# Shaping a minibinder for the phage protein Mnt

Our target was Mnt, a regulatory protein from a Salmonella phage. The site ran along a helical stretch near its C-terminus, where nonpolar side chains lay among polar and charged ones.

Target sequence: ARDDPHFNFRMPMEVREKLKFRAEANGRSMNSELLQIVQDALSKPSPVTGYRNDAERLADEQSELVKKMVFDTLKDLYKKTT

Starting binder, 68 residues: SPITKAEEAAIRRDTVAAMTAEINAFRRMLDAVRRNGPDPDLEAIIIRAIRRFRRLRQSNLRIIRRLQ

The predicted pose of the binder on its target:
Amino acid sequence: ARDDPHFNFRMPMEVREKLKFRAEANGRSMNSELLQIVQDALSKPSPVTGYRNDAERLADEQSELVKKMVFDTLKDLYKKTT
Amino acid sequence: SPITKAEEAAIRRDTVAAMTAEINAFRRMLDAVRRNGPDPDLEAIIIRAIRRFRRLRQSNLRIIRRLQ
Repeated sequence: ARDDPHFNFRMPMEVREKLKFRAEANGRSMNSELLQIVQDALSKPSPVTGYRNDAERLADEQSELVKKMVFDTLKDLYKKTT
Repeated sequence: SPITKAEEAAIRRDTVAAMTAEINAFRRMLDAVRRNGPDPDLEAIIIRAIRRFRRLRQSNLRIIRRLQ
């Protein structure tokens, strides 16, 4: 809303250009696109943002462990085949 | 709030299912590598990954059994 608090956010030019491109592709203003990105990031549980409960903590820990194990394997495979 | 036994078991079963899927996918990859021009270094990477996935899978299965 127009009465929402504002905050000065400085960004490198290349980040600004990426945001502009994405906003245009989605048919939104740069402000709306940035707000969407921030809201999506804030909705994800993490050690920094905190967890709603112990179950959310365990789920995040298990999923991140699985993700890392698969990623490391794929990275090693890619390096070997290139 | 503290996790219930049912909640923990469900999350760990999901991890077990994910590891089972990854083990199966990488076993298919290993079979393809062996068929299409064996590469011992590539095979070793896949075999190590499967072993790591199996260890995590088994660890979670043990915890599930203790929750019952």

The binder laid two helices along this site, roughly from target D54 to T81. Nothing here was measured experimentally: structures and binding effects alike were computed. A script chose the swaps, making each mutant from the running best.

1. We began with S to D at position 1, E to L at 8, F to L at 26 and F to L at 53. The old residues touched target D54, L58, T73/L74 and M69/V70, respectively. Predicted affinity fell sharply. No reliable pose emerged, so the contacts could not tell us which swap mattered.

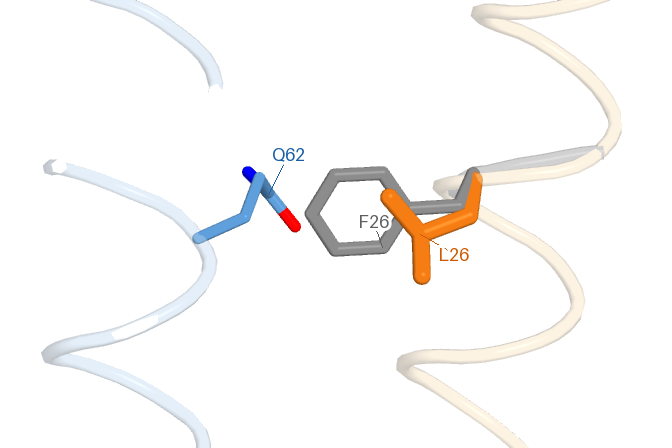
F to L at 26 with target Q62, the old binder overlaid on the new pose (old side chain gray, new orange, target blue). The close-ups each come from a single predicted structure, whose polar contacts are dashed; the text counts only contacts that most of the models share.

2. Next came D to E at position 41, L to K at 42, I to L at 46 and L to F at 56. Binder D41 had formed a salt bridge with target K80, L42 and I46 shared target L77, and L56 met target L65 and M69. Predicted affinity held about level, and we kept the starting design. The salt bridge vanished, while positions 42, 46 and 56 kept their nonpolar partners, perhaps explaining the tolerance.

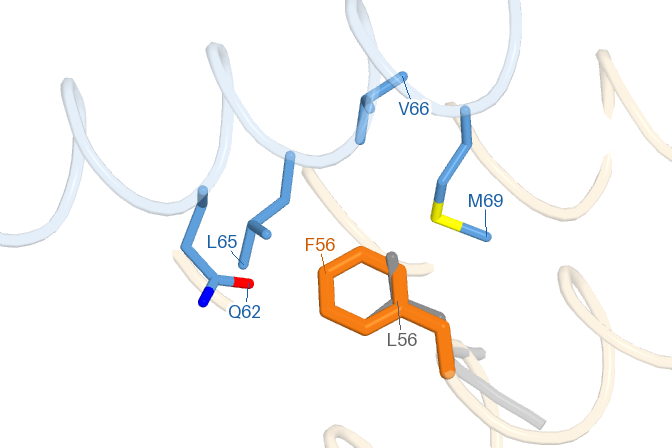
L to F at 56, with target Q62, L65, V66 and M69.

3. This mutant carried S to Y at position 1, E to M at 8, I to Y at 45 and F to Y at 53. The originals contacted target D54, L58, D76/L77/K80 and M69/V70. The set was predicted to diminish binding greatly. The binder's placement became uncertain; larger, more polar tyrosines may have suited the packing at 45 and 53 poorly.

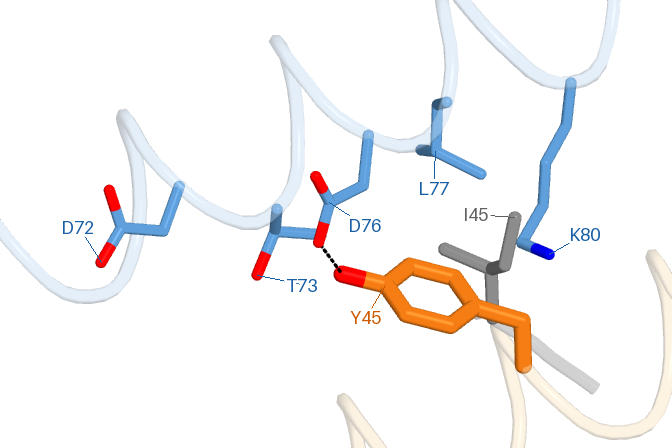
I to Y at 45, with target D76, L77 and K80.

4. Then we had P to Y at position 2 and F to H at 53. The proline had grazed target D54, and the phenylalanine rested on target M69 and V70. Predicted affinity fell steeply, with no dependable pose. A polar histidine was plausibly a poor partner for that greasy patch, though it was not tested alone.

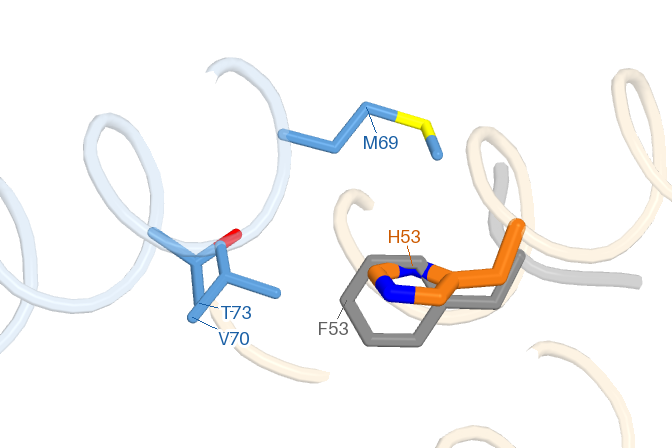
F to H at 53, with target M69, V70 and T73.

5. In the first helix came M to A at position 19 and E to H at 22, where the old residues lay against target V66 and V70. The pair was predicted to boost binding, and this became the running best. Binder A19 made no lasting contact, but F53 picked up target V66, and H22 stayed on target V70. Removing a negative charge beside valine may have helped, as may the room left by methionine.

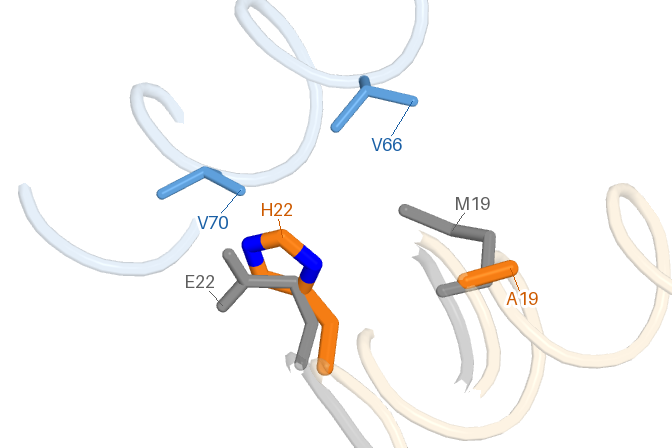
E to H at 22 and M to A at 19, with target V66 and V70.

6. On that background came I to L at position 3, H to F at 22, F to Q at 26 and D to S at 41. Their target partners had been D54/A55/L58, V70, T73 and K80. Predicted affinity fell a long way, and no trustworthy pose remained. Trading the broad ring at 26 for a polar amide was one possible cause.

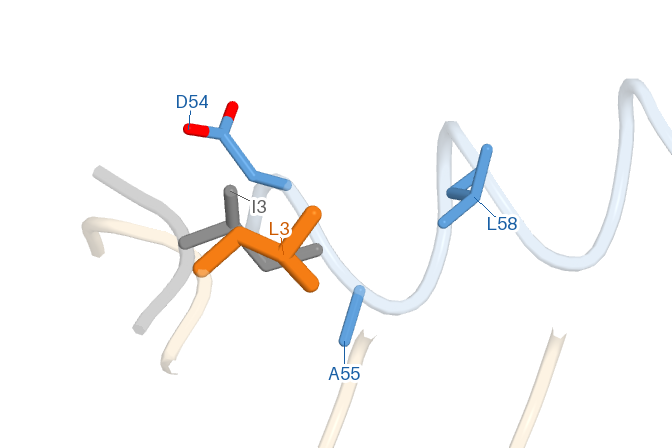
I to L at 3, with target D54, A55 and L58.

7. The next mutant combined I to V at position 11, L to K at 42, I to L at 46 and L to F at 56. The old residues touched target A55/L58/A59, K80/T81, L77 and M69. Predicted affinity rose slightly, and all four swaps were carried forward. Binder F56 spread across target Q62, L65, V66 and M69, while K42 and L46 met target L77. The ring's wider reach may have outweighed losing position 11's contact with target A55 and the salt bridge to target K80. Still, three of these swaps had brought no gain in mutant 2, so context seemed to matter.

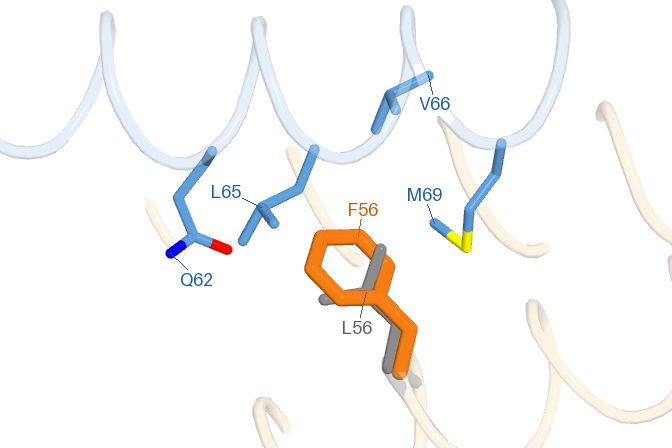
L to F at 56, with target Q62, L65, V66 and M69.

8. Here the swaps were S to R at position 1, A to L at 49, R to M at 52 and F to W at 53. The originals met target D54, T73, M69/D72 and V66/M69/V70. Together, the swaps were predicted to diminish binding severely. The pose was unresolved, but methionine could not replace arginine's salt bridge to target D72, and added bulk at 49 and 53 may have crowded the interface.

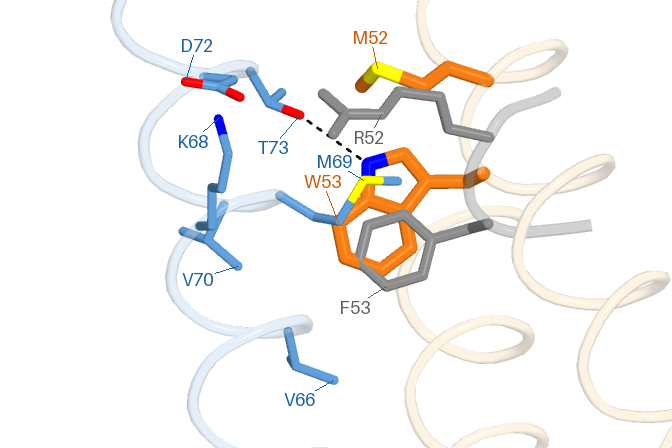
F to W at 53 and R to M at 52, with target V66, M69, V70 and D72.

9. In the second helix came L to I at position 46, F to L at both 53 and 56, and S to R at 59. Binder L46 had touched target L77, the rings spanned target Q62 to V70, and S59 had no regular partner. Predicted affinity barely moved, so the running best stood. Both new leucines covered less but kept target M69, while binder F26 reached target V70, possibly compensating.

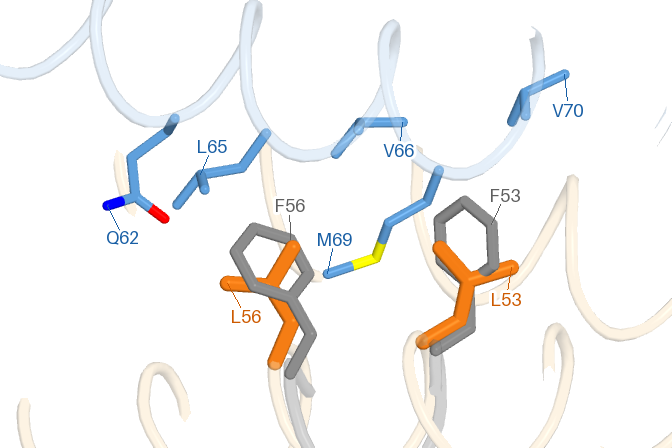
F to L at 53 and 56, with target Q62, L65, V66, M69 and V70.

10. We moved on to I to M at position 3, V to I at 11, D to S at 39 and F to L at 53. Binder I3 and V11 had gathered around target L58, D39 had no stable contact, and F53 covered target V66, M69 and V70. Predicted binding was essentially unchanged, and nothing was kept. Methionine preserved position 3's contacts, I11 added target A55, and L53 held only target M69. These positions apparently accepted some nonpolar alternatives.

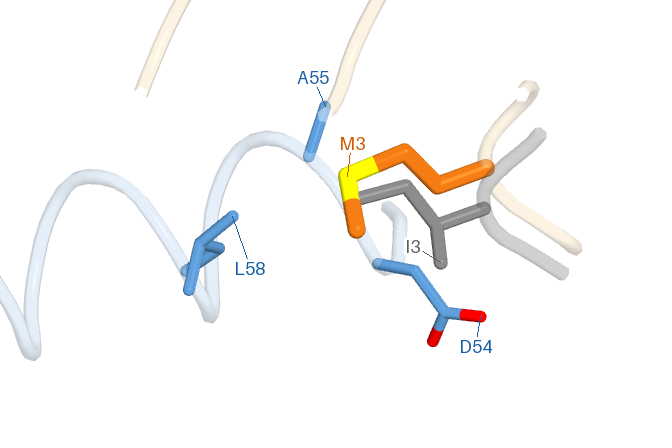
I to M at 3, with target D54, A55 and L58.

11. Another mutant brought I to H at position 3, E to W at 8, H to F at 22 and A to L at 49. The first two positions had shared target L58; the others touched target V70 and T73. There was a large fall in predicted affinity, and the binder could not be placed reliably. Crowding was plausible, especially as leucine at 49 had also appeared in mutant 8.

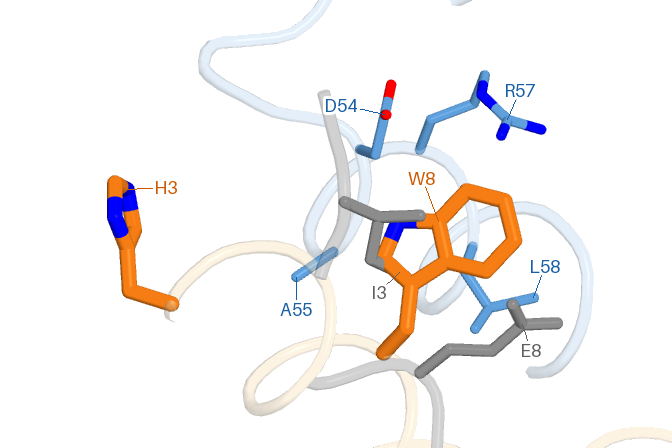
E to W at 8 and I to H at 3, with target D54, A55, R57 and L58.

12. Next were S to M at position 1, P to T at 2, H to A at 22 and I to P at 45. The first two had sat by target D54, the others on target V70 and D76/L77. This was predicted to diminish binding heavily. Binder M1 and T2 made backbone hydrogen bonds with target D54, but A22 lost target V70. Proline kept position 45's partners, yet, lacking a backbone NH, it may have destabilized the helix.

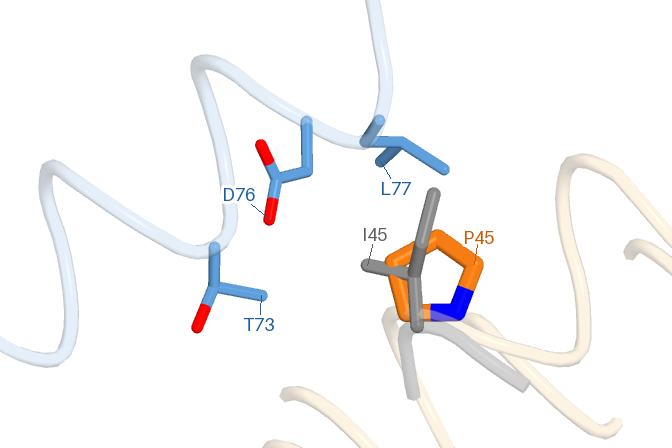
I to P at 45, with target T73, D76 and L77.

13. Two of those positions changed again, with H to Y at position 22 and I to M at 45, previously against target V70 and D76/L77. Predicted affinity fell far below the running best. Those contacts survived, and Y22 even added target V66. Elsewhere, binder R52 approached the likewise positive target K68, and binder F56 left target Q62, suggesting an unfavorable shift that the local contacts did not explain.

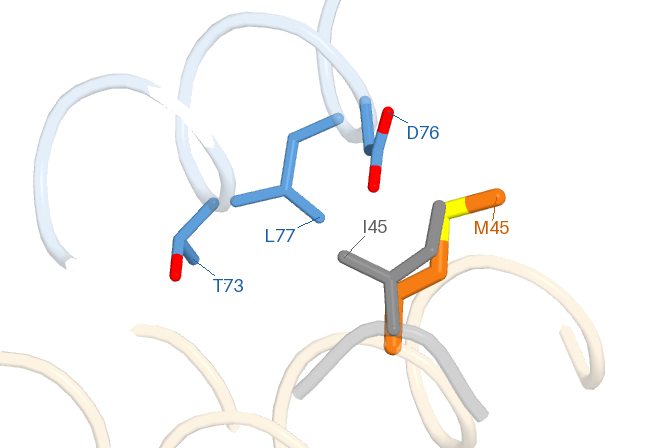
I to M at 45, with target T73, D76 and L77.

14. Then came I to M at position 3, A to I at 9, and F to L at both 53 and 56. Binder I3 had touched target D54, A55 and L58, A9 lacked a consistent partner, and both rings flanked target M69. The predicted effect was negligible, leaving the running best in place. Binder M3 kept the same partners and the leucines covered less, perhaps offset by F26 reaching target V70 and K42 hydrogen bonding to target T81.

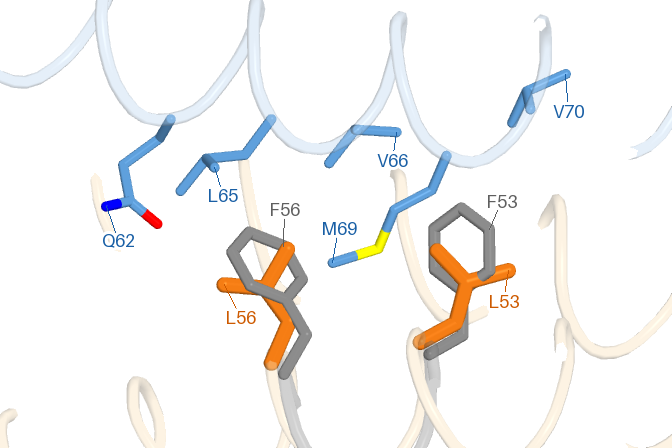
F to L at 53 and 56, with target L65, V66, M69 and V70.

15. Along the first helix came E to L at position 8, V to I at 11, R to N at 12 and T to N at 15. The first three had leaned on target L58, and the threonine on target Q62. Predicted affinity fell. Although N15 hydrogen bonded to target Q62 and I11 gained target A55, L8 only brushed target L58 and N12 let go. The longer glutamate and arginine side chains had probably covered that leucine better.

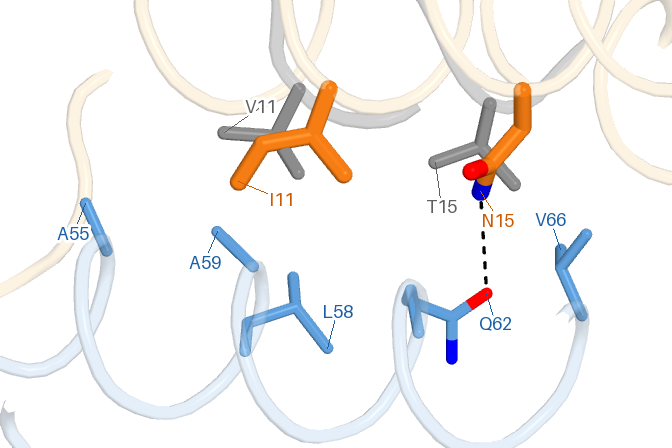
V to I at 11 and T to N at 15, with target A55, L58, A59 and Q62.

16. This mutant joined V to I at position 11, F to L at 26, I to P at 45 and F to L at 53. The originals contacted target L58/A59, T73, D76/L77 and V66/M69/V70. It was predicted to diminish binding sharply. Binder L26 lost regular contact, P45 kept only target L77, and K42 slipped off that residue. Since mutant 10 had tolerated the swaps at 11 and 53, the missing ring at 26 and the proline were likelier causes.

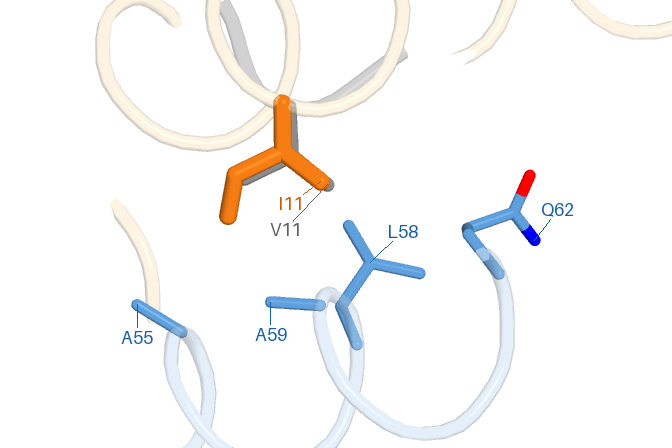
V to I at 11, with target A55, L58, A59 and Q62.

17. We then had A to S at position 18, A to G at 49, F to L at 53 and Q to A at 58. Binder A49 had touched target T73 and F53 covered target V66/M69/V70; the other two had no lasting partners. Predicted affinity rose a little, and the swaps were kept. Binder S18 and G49 grazed target V66 and T73, L53 held target M69, and F26 gained target V70 and L74. Smaller side chains may have let F26 settle closer, though no single swap could be credited.

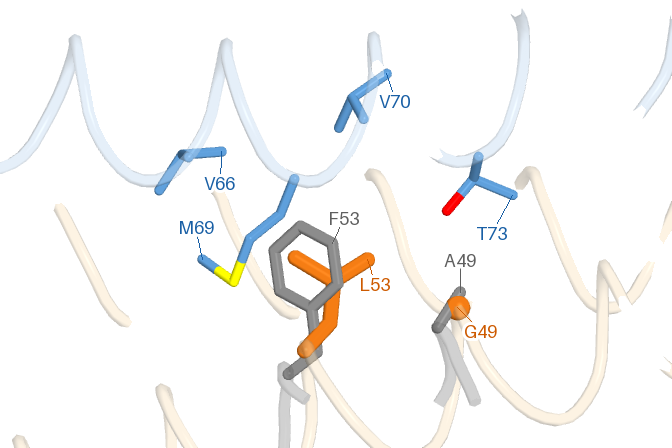
F to L at 53 and A to G at 49, with target V66, M69, V70 and T73.

Mutant 17 was the overall best, also carrying the swaps from mutants 5 and 7. Its predicted binding was far better than the starting design's, with moderate confidence in the modelled interface.

Final binder: SPITKAEEAAVRRDTVASATAHINAFRRMLDAVRRNGPDPDKEAILIRGIRRLRRFRASNLRIIRRLQ

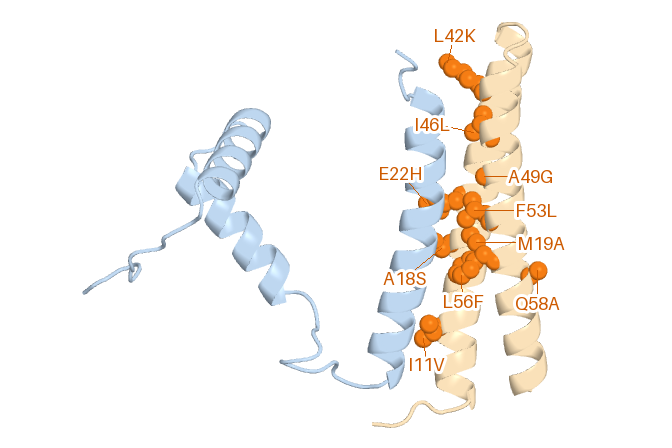
The final complex, target pale blue and binder pale orange, with side chains that differ from the start as orange spheres.

So what did this target want? At one end, the predictions favored a backbone hydrogen bond from binder S1 to target D54, with target L58 covered by nonpolar residues at 3 and 11 and the long side chains of E8 and R12. In the middle, they favored polar T15 and N60 beside target Q62, H22 and aromatic F26 around target V70, and leucine or phenylalanine at 53 and 56 on target M69. Binder R52 paired with target D72, though that salt bridge appeared dispensable. At the far end, branched nonpolar residues at 45 and 46 covered target L77.

The predictions disfavored mutants with proline at 45, leucine at 49, polar or larger rings at 53, or replacements for binder S1, E8, H22, F26 or I45. Because swaps always came in groups, each of those warnings remained an inference.